Edits to a nanobody against a TetR family regulatory protein

The starting design is a 116-residue nanobody that sits on a largely helical surface of its target, a TetR family regulatory protein from Nonomuraea.

Target sequence: MTTTATRQPAAARRADGDPAAAILEAGARLLSADPAANVADIARAAGVDEGVLHGRFPSREALVAAVLDRTVRMTDEALADEAIDAAPAPEAMAGLLRSSWEVLDRHRRLLPSADRFLASDLVRERHERPLRRVEQLLARGRRDGDFRTDLPLPWLVTVFFSIIHSAAQDREAGRLTTDEAERVLVTTTLSLLSHPAPAAVSTH

Starting nanobody: QLQLVESGGGLVQAGGSMRLSCAASGSIDDYFMGWHRQAPGKQRELVAAILVNWKKYDDSVKGRFTISRDNTKNTVYLQMNSLKVEDTAVYYCARLNYLSSGHDYWGQGTQVTVSS

The two are predicted to dock like this:
């Protein structure tokens, strides 16, 4: 049996060498659950002293902005695959859900923190923009005849994110594995988006 | 590692019917599943595809072929009616990934021969 000493130490070392990354990850997790999450709780969840956190992020607004900026980059990277724009809309939606549903859920749940703590409409718009890619895909699928047109587009966007968040809650509770969550999300979302079956005529 | 196994091919008279099956070793209902065919000397071409409730067909088989799936058996079917000699080919089941980070999976194929 041949052993190869490779690669696993790199993942473990990230936590040791970058307190800003740990702070931002803990911030994203706590702020997505509660926009009012306090800095002390974020520092504790990140495993850092509150003084270290304040040294890196001098104000709550600075911390929230940094968390949101990191989340925007993660969403942009997750949605950067040009095949999403080129593929038929049902196939693009399945791929987007499979690759990006957790990032999309987290990003959507962080928007209340943007509204609460970031003053500029332009800054809030920048943080909302990557999520509009989902609306654009839904709109394309409707224009191309793939997705239903009998319900309002804003409602389909709302239900899309509600389905994602429900899967996140069930995964956290242990009712779904990660693989089960992906399967349920693709099947449920594409079933929602399908054209309705003809109504049965009720007779007396 | 997903495995796809086709069955149901064989010899059939023109005008006849045949049903192909593709049994998968894992989940297929949330993936793009396709039937492709390759006639001698030709390139492999998509015949029919299914993803959840979305279906599409090559124009040459519309109205004659129907793709369907049984989620409880992880199986995709191709019902082929009104068969023509031109439908003679090896038929392959596939799970295709359109994103850059995924793999395509192919079955070994099943021969369909339509005699006049």
């Amino acid at each position: 049996m041949t052993t190869t000493a490779t690669r696993q130490p790199a993942a473990a070392r990230r936590a040791d060498g970058d307190p800003a990354a740990a702070i931002l990850e803990a911030g994203a997790r706590l702020l997505s659950a509660d926009p009012a999450a306090n800095v002390a709780d974020i520092a504790r969840a990140a495993g850092v002293d509150e003084g270290v956190l304040h040294g890196r992020f001098p104000s709550r607004e600075a911390l929230v902005a940094a968390v949101l900026d990191r989340t925007v980059r993660m969403t942009d990277e997750a949605l950067a695959d040009e095949a999403i724009d080129a593929a038929p809309a049902p196939e693009a939606m399945a791929g987007l859900l499979r690759s990006s549903w957790e990032v999309l859920d987290r990003h959507r749940r962080l928007l209340p923190s943007a509204d609460r703590f970031l003053a500029s409409d332009l800054v809030r718009e920048r943080h909302e923009r990557p999520l509009r890619r989902v609306e654009q895909l839904l709109a394309r699928g409707r224009r191309d005849g793939d997705f239903r047109t009998d319900l309002p587009l804003p409602w389909l966007v709302t239900v899309f994110f509600s389905i994602i968040h429900s899967a996140a809650q069930d995964r956290e509770a242990g009712r779904l594995t990660t693989d089960e969550a992906e399967r349920v999300l693709v099947t449920t979302t594409l079933s929602l988006l399908s054209h309705p079956a003809p109504a049965a005529v009720s007779t007396h | 590692q997903l495995q796809l196994v086709e069955s149901g091919g064989g010899l059939v008279q023109a005008g006849g019917s045949m049903r192909l099956s593709c049994a998968a070793s894992g989940s297929i209902d949330d993936y793009f599943m396709g039937w492709h065919r390759q006639a001698p000397g030709k390139q492999r071409e998509l015949v029919a595809a299914i993803l959840v409730n979305w279906k599409k067909y090559d124009d040459s088989v519309k109205g004659r072929f129907t793709i369907s799936r049984d989620n409880t058996k992880n199986t995709v079917y191709l019902q082929m009616n009104s068969l023509k000699v031109e439908d003679t080919a090896v038929y392959y089941c596939a799970r295709l990934n359109y994103l850059s980070s995924g793999h395509d999976y192919w079955g070994q194929g099943t021969q369909v021969t339509v005699s006049s």

All structures and outcomes here come from computational prediction, not measurement. Residues are numbered sequentially along each chain, not by an antibody scheme.

In the binder's CDR1, D30 forms a salt bridge with target R98, Y31 rests against the same arginine, and F32 meets target E91. In CDR2, L51, V52 and W54 together cover target P90, E91, D146, T187 and L190. In CDR3, Y98 and L99 lie along the target between D81 and G95, while S100 hydrogen-bonds to target D81. This design is the first running best.

1. Does the L51V mutant lose affinity for the target? Yes, a large loss is predicted. Leucine in CDR2 touches target P90, E91 and L190, whereas with valine the binder cannot be placed reliably. The shorter side chain may fail to reach this patch. L51 stays.

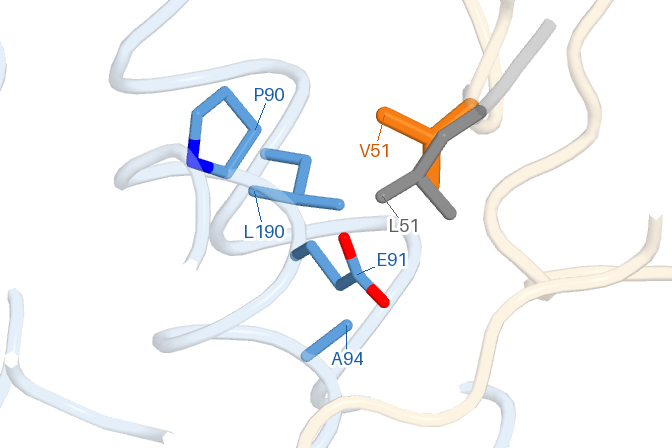
L51V near target P90, E91 and L190, with the old side chain gray, the new one orange and target residues blue. Each close-up shows one of several predicted models, with close polar atoms joined by dashes; the text goes by what most predictions agree on, which may be fewer bonds.

2. Were the binder to carry Y98F, how would it fare? Likely on par with the running best. Tyrosine in CDR3 lies against target A87 and E91, and phenylalanine keeps only the E91 contact. The hydroxyl seems to add little, but the edit is not kept.

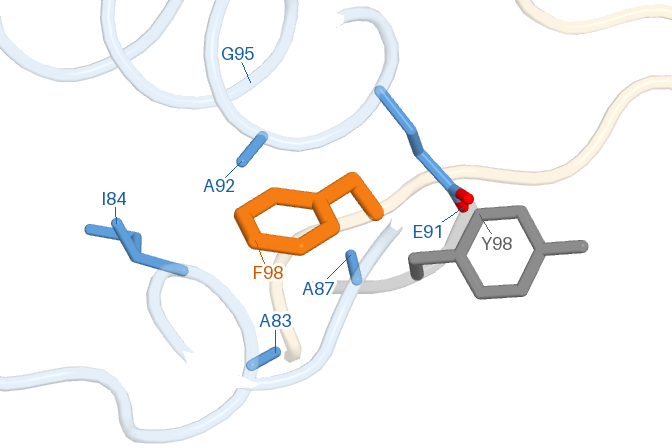
Y98F beside target A87, E91 and their neighbours.

3. Does the Y31R mutant bind more tightly than the running best? Yes, it is predicted to. In CDR1, a ring resting on target R98 gives way to a positive charge near it, normally an unfavorable pairing, so the local contacts do not explain the gain. Changes elsewhere may contribute: binder K56 forms a salt bridge with target E91 and binder W54 reaches target P88, though binder S100 loses its backbone hydrogen bond to target D81. Y31R is carried forward.

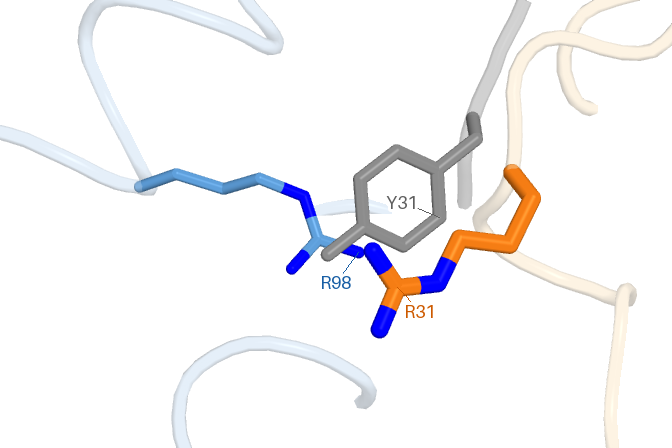
Y31R next to target R98.

4. Does L99F cost the binder affinity? No, it gains predicted affinity. Leucine in CDR3 meets target A83, I84, A92 and G95. Phenylalanine keeps them all and adds target D81, while neighbouring binder Y98 picks up target A87 and P88. The larger ring probably fills this mostly nonpolar patch better, since alanine and glycine leave room for it. L99F joins the running best.

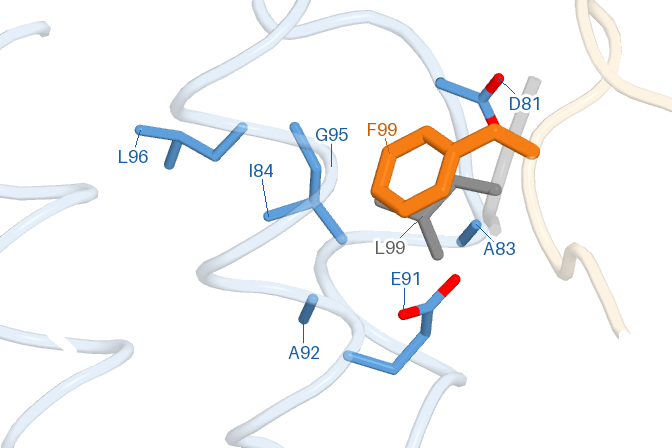
L99F among target D81, A83, I84, A92 and G95.

5. How would the binder fare with V52L? Likely far worse than the running best. Valine in CDR2 sits against target T187 and L190. Leucine also reaches target V186, but binder D30 loses touch with target R183, and binder L51 with target E91. The extra length may nudge nearby residues out of place. V52 stays.

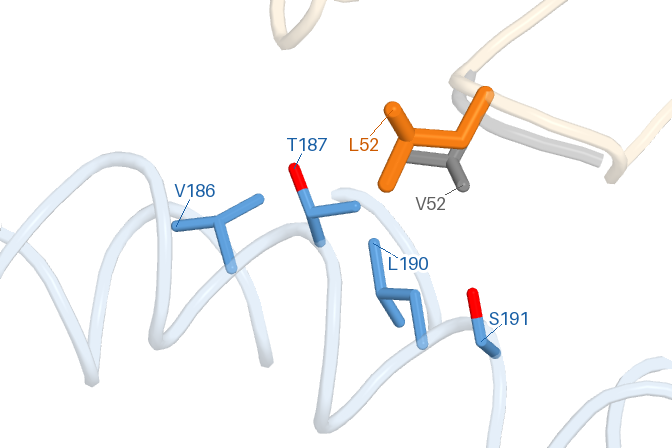
V52L with target V186, T187 and L190.

6. Does the L51F mutant bind more tightly than the running best? No, it is expected to bind far less tightly. Leucine's fit against target P90, E91 and L190 gives way to a complex too uncertain to read contacts from. The ring may be too bulky, and valine's result also suggests a narrow tolerance for size and shape. L51 is retained.

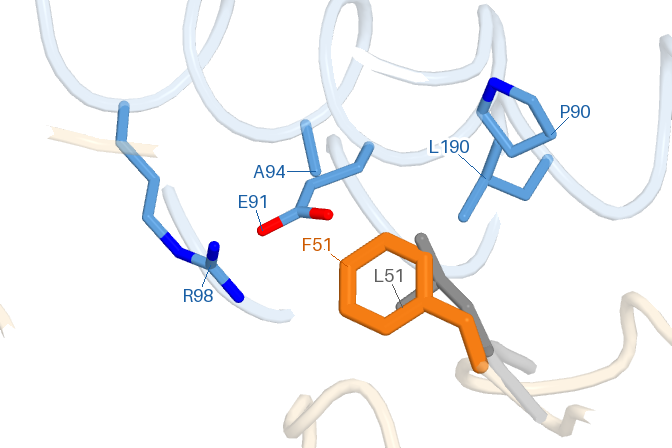
L51F near target P90, E91, A94 and L190.

7. Does the D30E mutant lose affinity? Yes, predicted affinity falls. Glutamate keeps this CDR1 position's backbone hydrogen bond to target R98 and its contacts with target R183 and V186, but the salt bridge to R98 disappears. The longer chain seems to misplace the charge while gaining nothing in exchange. The edit is dropped.

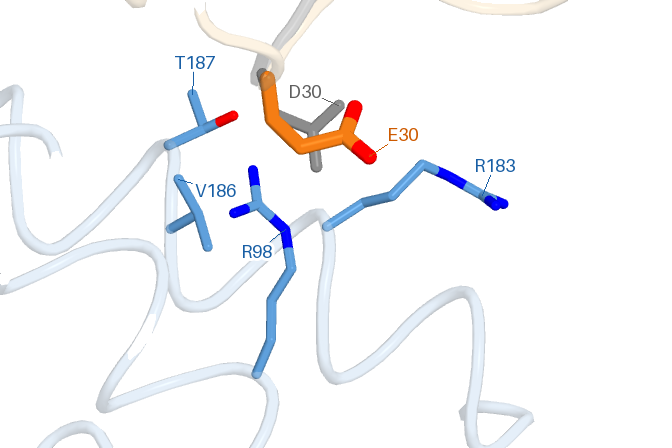
D30E with target R98, R183 and V186.

8. Were the binder to carry F99N, how would it compare with the running best? Likely far worse. Of the target patch under phenylalanine, asparagine touches only A83, and binder Y98 comes away from target A87 and P88. A small polar amide is probably a poor cover for this surface. F99 stays.

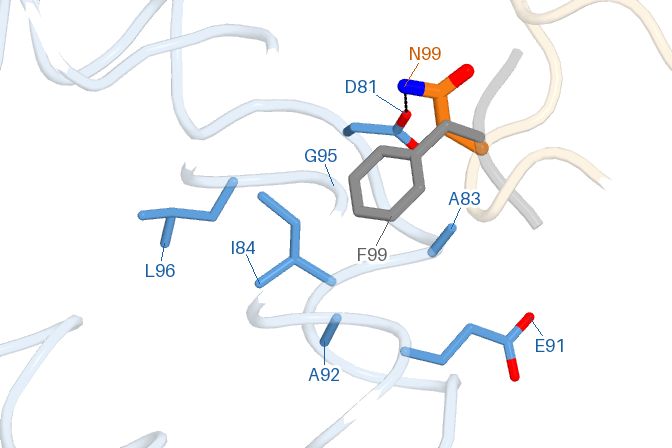
F99N among target A83, I84, A92 and G95.

9. Does Y98D make the binder hold the target more tightly? No, modelled binding is weaker. Aspartate forms a salt bridge with target R98 but gives up tyrosine's contacts with target A87, P88 and E91. Binder L51 and V52 each lose some contact too. The new charge pair apparently cannot replace the ring, and binder Y98 remains.

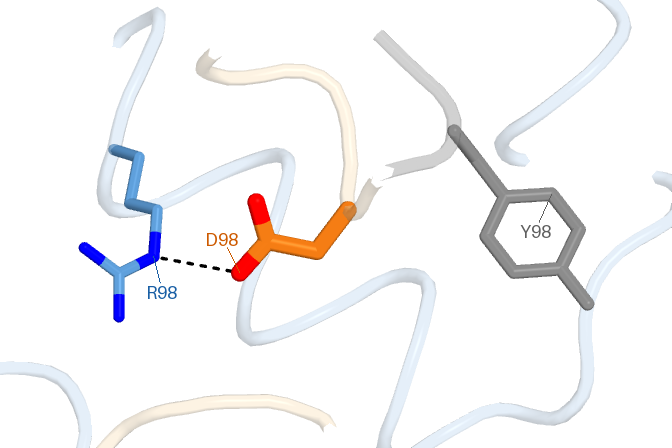
Y98D and target R98, with the old binder laid onto the new pose.

10. Does the R31L mutant lose affinity? No, predicted affinity is about the same. Leucine removes the like-charge pairing with target R98 and only grazes that residue. Meanwhile binder R95 forms a salt bridge with target E91 but brings its own charge near target R98. These changes may offset one another, and arginine does not appear essential at binder position 31. The running best keeps R31.

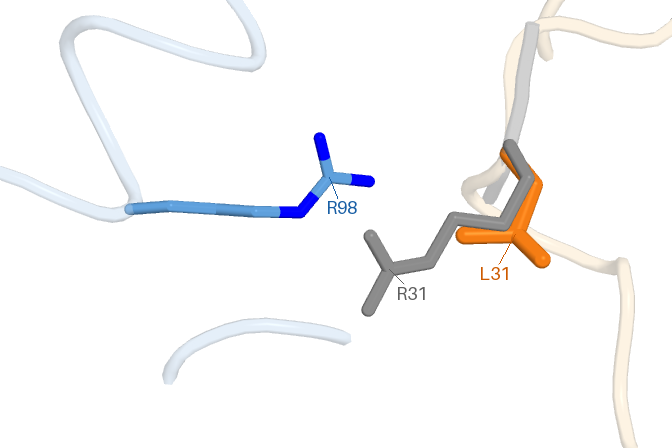
R31L next to target R98.

11. How would a binder carrying Y98I fare? Likely worse than the running best. Isoleucine keeps target E91 but trades the target's loop residues A87 and P88 for A83. CDR2 contacts shift as well, with binder W54 losing its hydrogen bond to target D146. A branched side chain may not span the loop as a flat ring does. The edit is set aside.

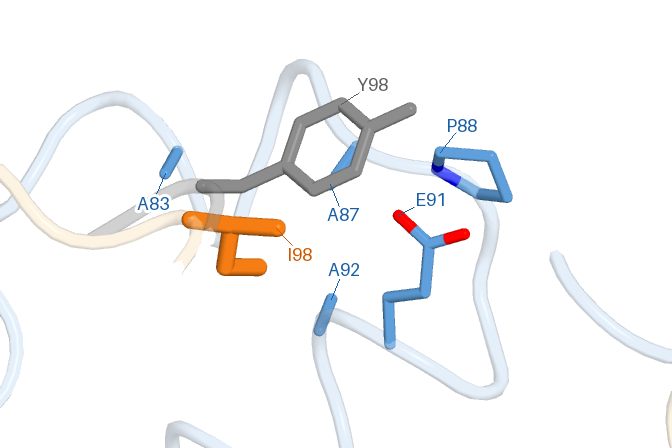
Y98I with target A83, A87, P88 and E91.

12. Does the V52Q mutant bind more tightly than the running best? No, computed binding is far weaker. Glutamine still touches target T187 and adds a hydrogen bond to it, but loses valine's contact with target L190. Together with the leucine mutant, this suggests a site suited to a compact nonpolar group. V52 is retained.

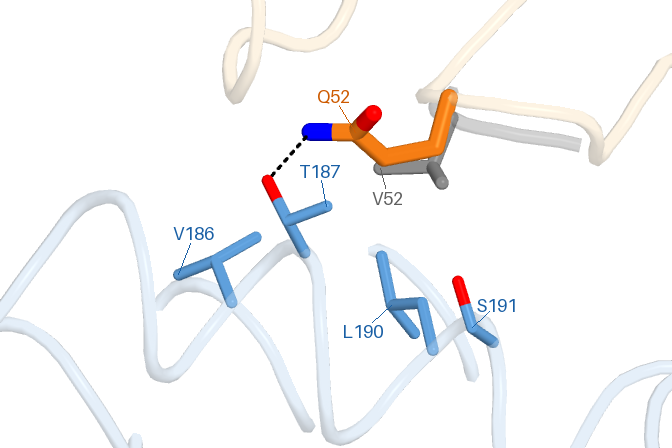
V52Q beside target T187 and L190.

13. Does the F99G mutant lose affinity? Yes, the predicted loss is large. Glycine makes no lasting contact where the ring covered target D81, A83, I84, A92 and G95. Binder Y98 leaves target A87 and P88 for target A94, G95 and R98. Removing the side chain probably empties the patch and may loosen CDR3. F99 stays.

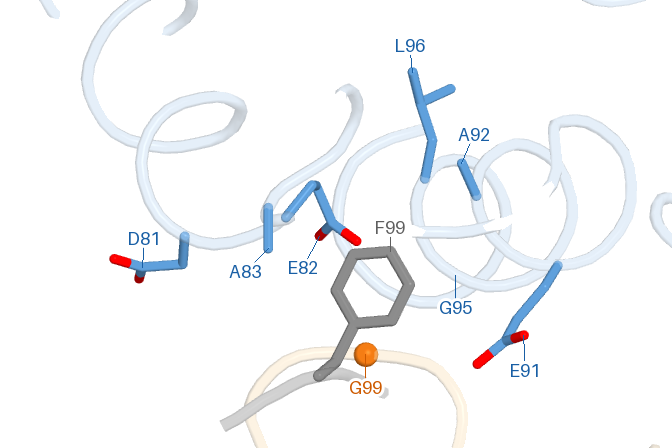
F99G near target D81, A83, A92 and G95.

14. Were the binder to carry Y98M, how would it fare? Likely far worse than the running best. Methionine holds target E91 but not A87 or P88, and binder V52 loses target T187. A flexible nonpolar chain seems no substitute for an aromatic ring, though the contacts do not explain why the drop exceeds isoleucine's. Binder Y98 is kept.

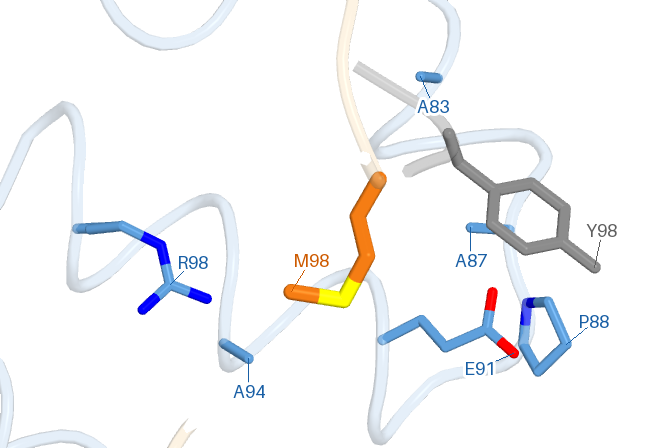
Y98M with target A87, P88 and E91.

15. Does the D30W mutant bind more tightly than the running best? Yes, tighter binding is predicted. Tryptophan gives up the salt bridge and backbone hydrogen bond to target R98 and instead lies against target R98, E182, R183 and V186. Binder F32 also gains target P88. The broad ring, well suited to lying along arginine side chains, probably more than repays the lost polar bonds. D30W is carried forward.

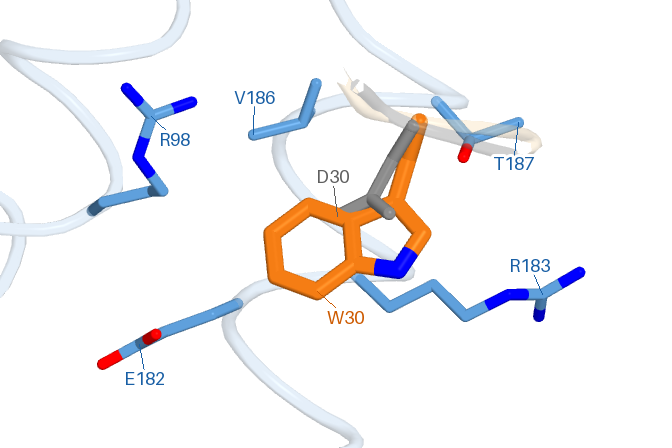
D30W among target R98, E182, R183 and V186.

The best design overall combines D30W, Y31R and L99F. It is predicted to bind far better than the starting design, and its interface is modelled with confidence.

Final nanobody: QLQLVESGGGLVQAGGSMRLSCAASGSIDWRFMGWHRQAPGKQRELVAAILVNWKKYDDSVKGRFTISRDNTKNTVYLQMNSLKVEDTAVYYCARLNYFSSGHDYWGQGTQVTVSS

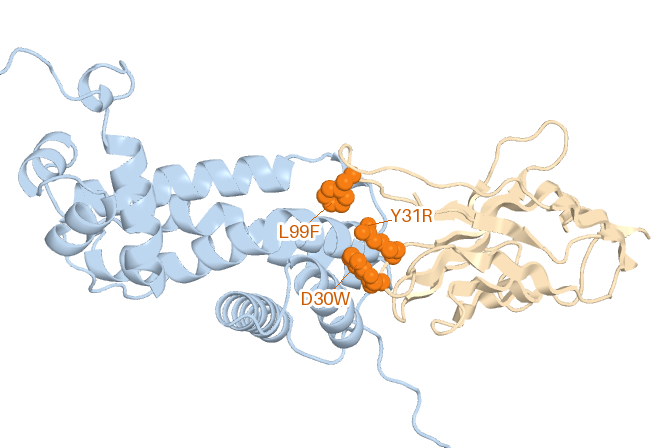
The whole final complex, with the target pale blue, the binder pale orange and the side chains that differ from the start as orange spheres.

For this target, the predictions favor large aromatic side chains at two binder positions: tryptophan at 30, against target R98, E182, R183 and V186, and phenylalanine at 99, over target A83, I84, A92 and G95. They also favor a ring at binder position 98, beside target E91, where phenylalanine matches tyrosine in the starting design. Around target L190 they prefer a close nonpolar fit, with leucine at binder position 51 and valine at 52. Binder position 31 is more tolerant, with arginine ahead of tyrosine and leucine about level with arginine.

The predictions argue against resizing binder L51, lengthening V52, removing the ring from Y98, or placing a small or polar residue at 99 or glutamate at 30. At binder positions 52 and 98, they do not reward a new hydrogen bond or salt bridge that comes at the cost of nonpolar contact.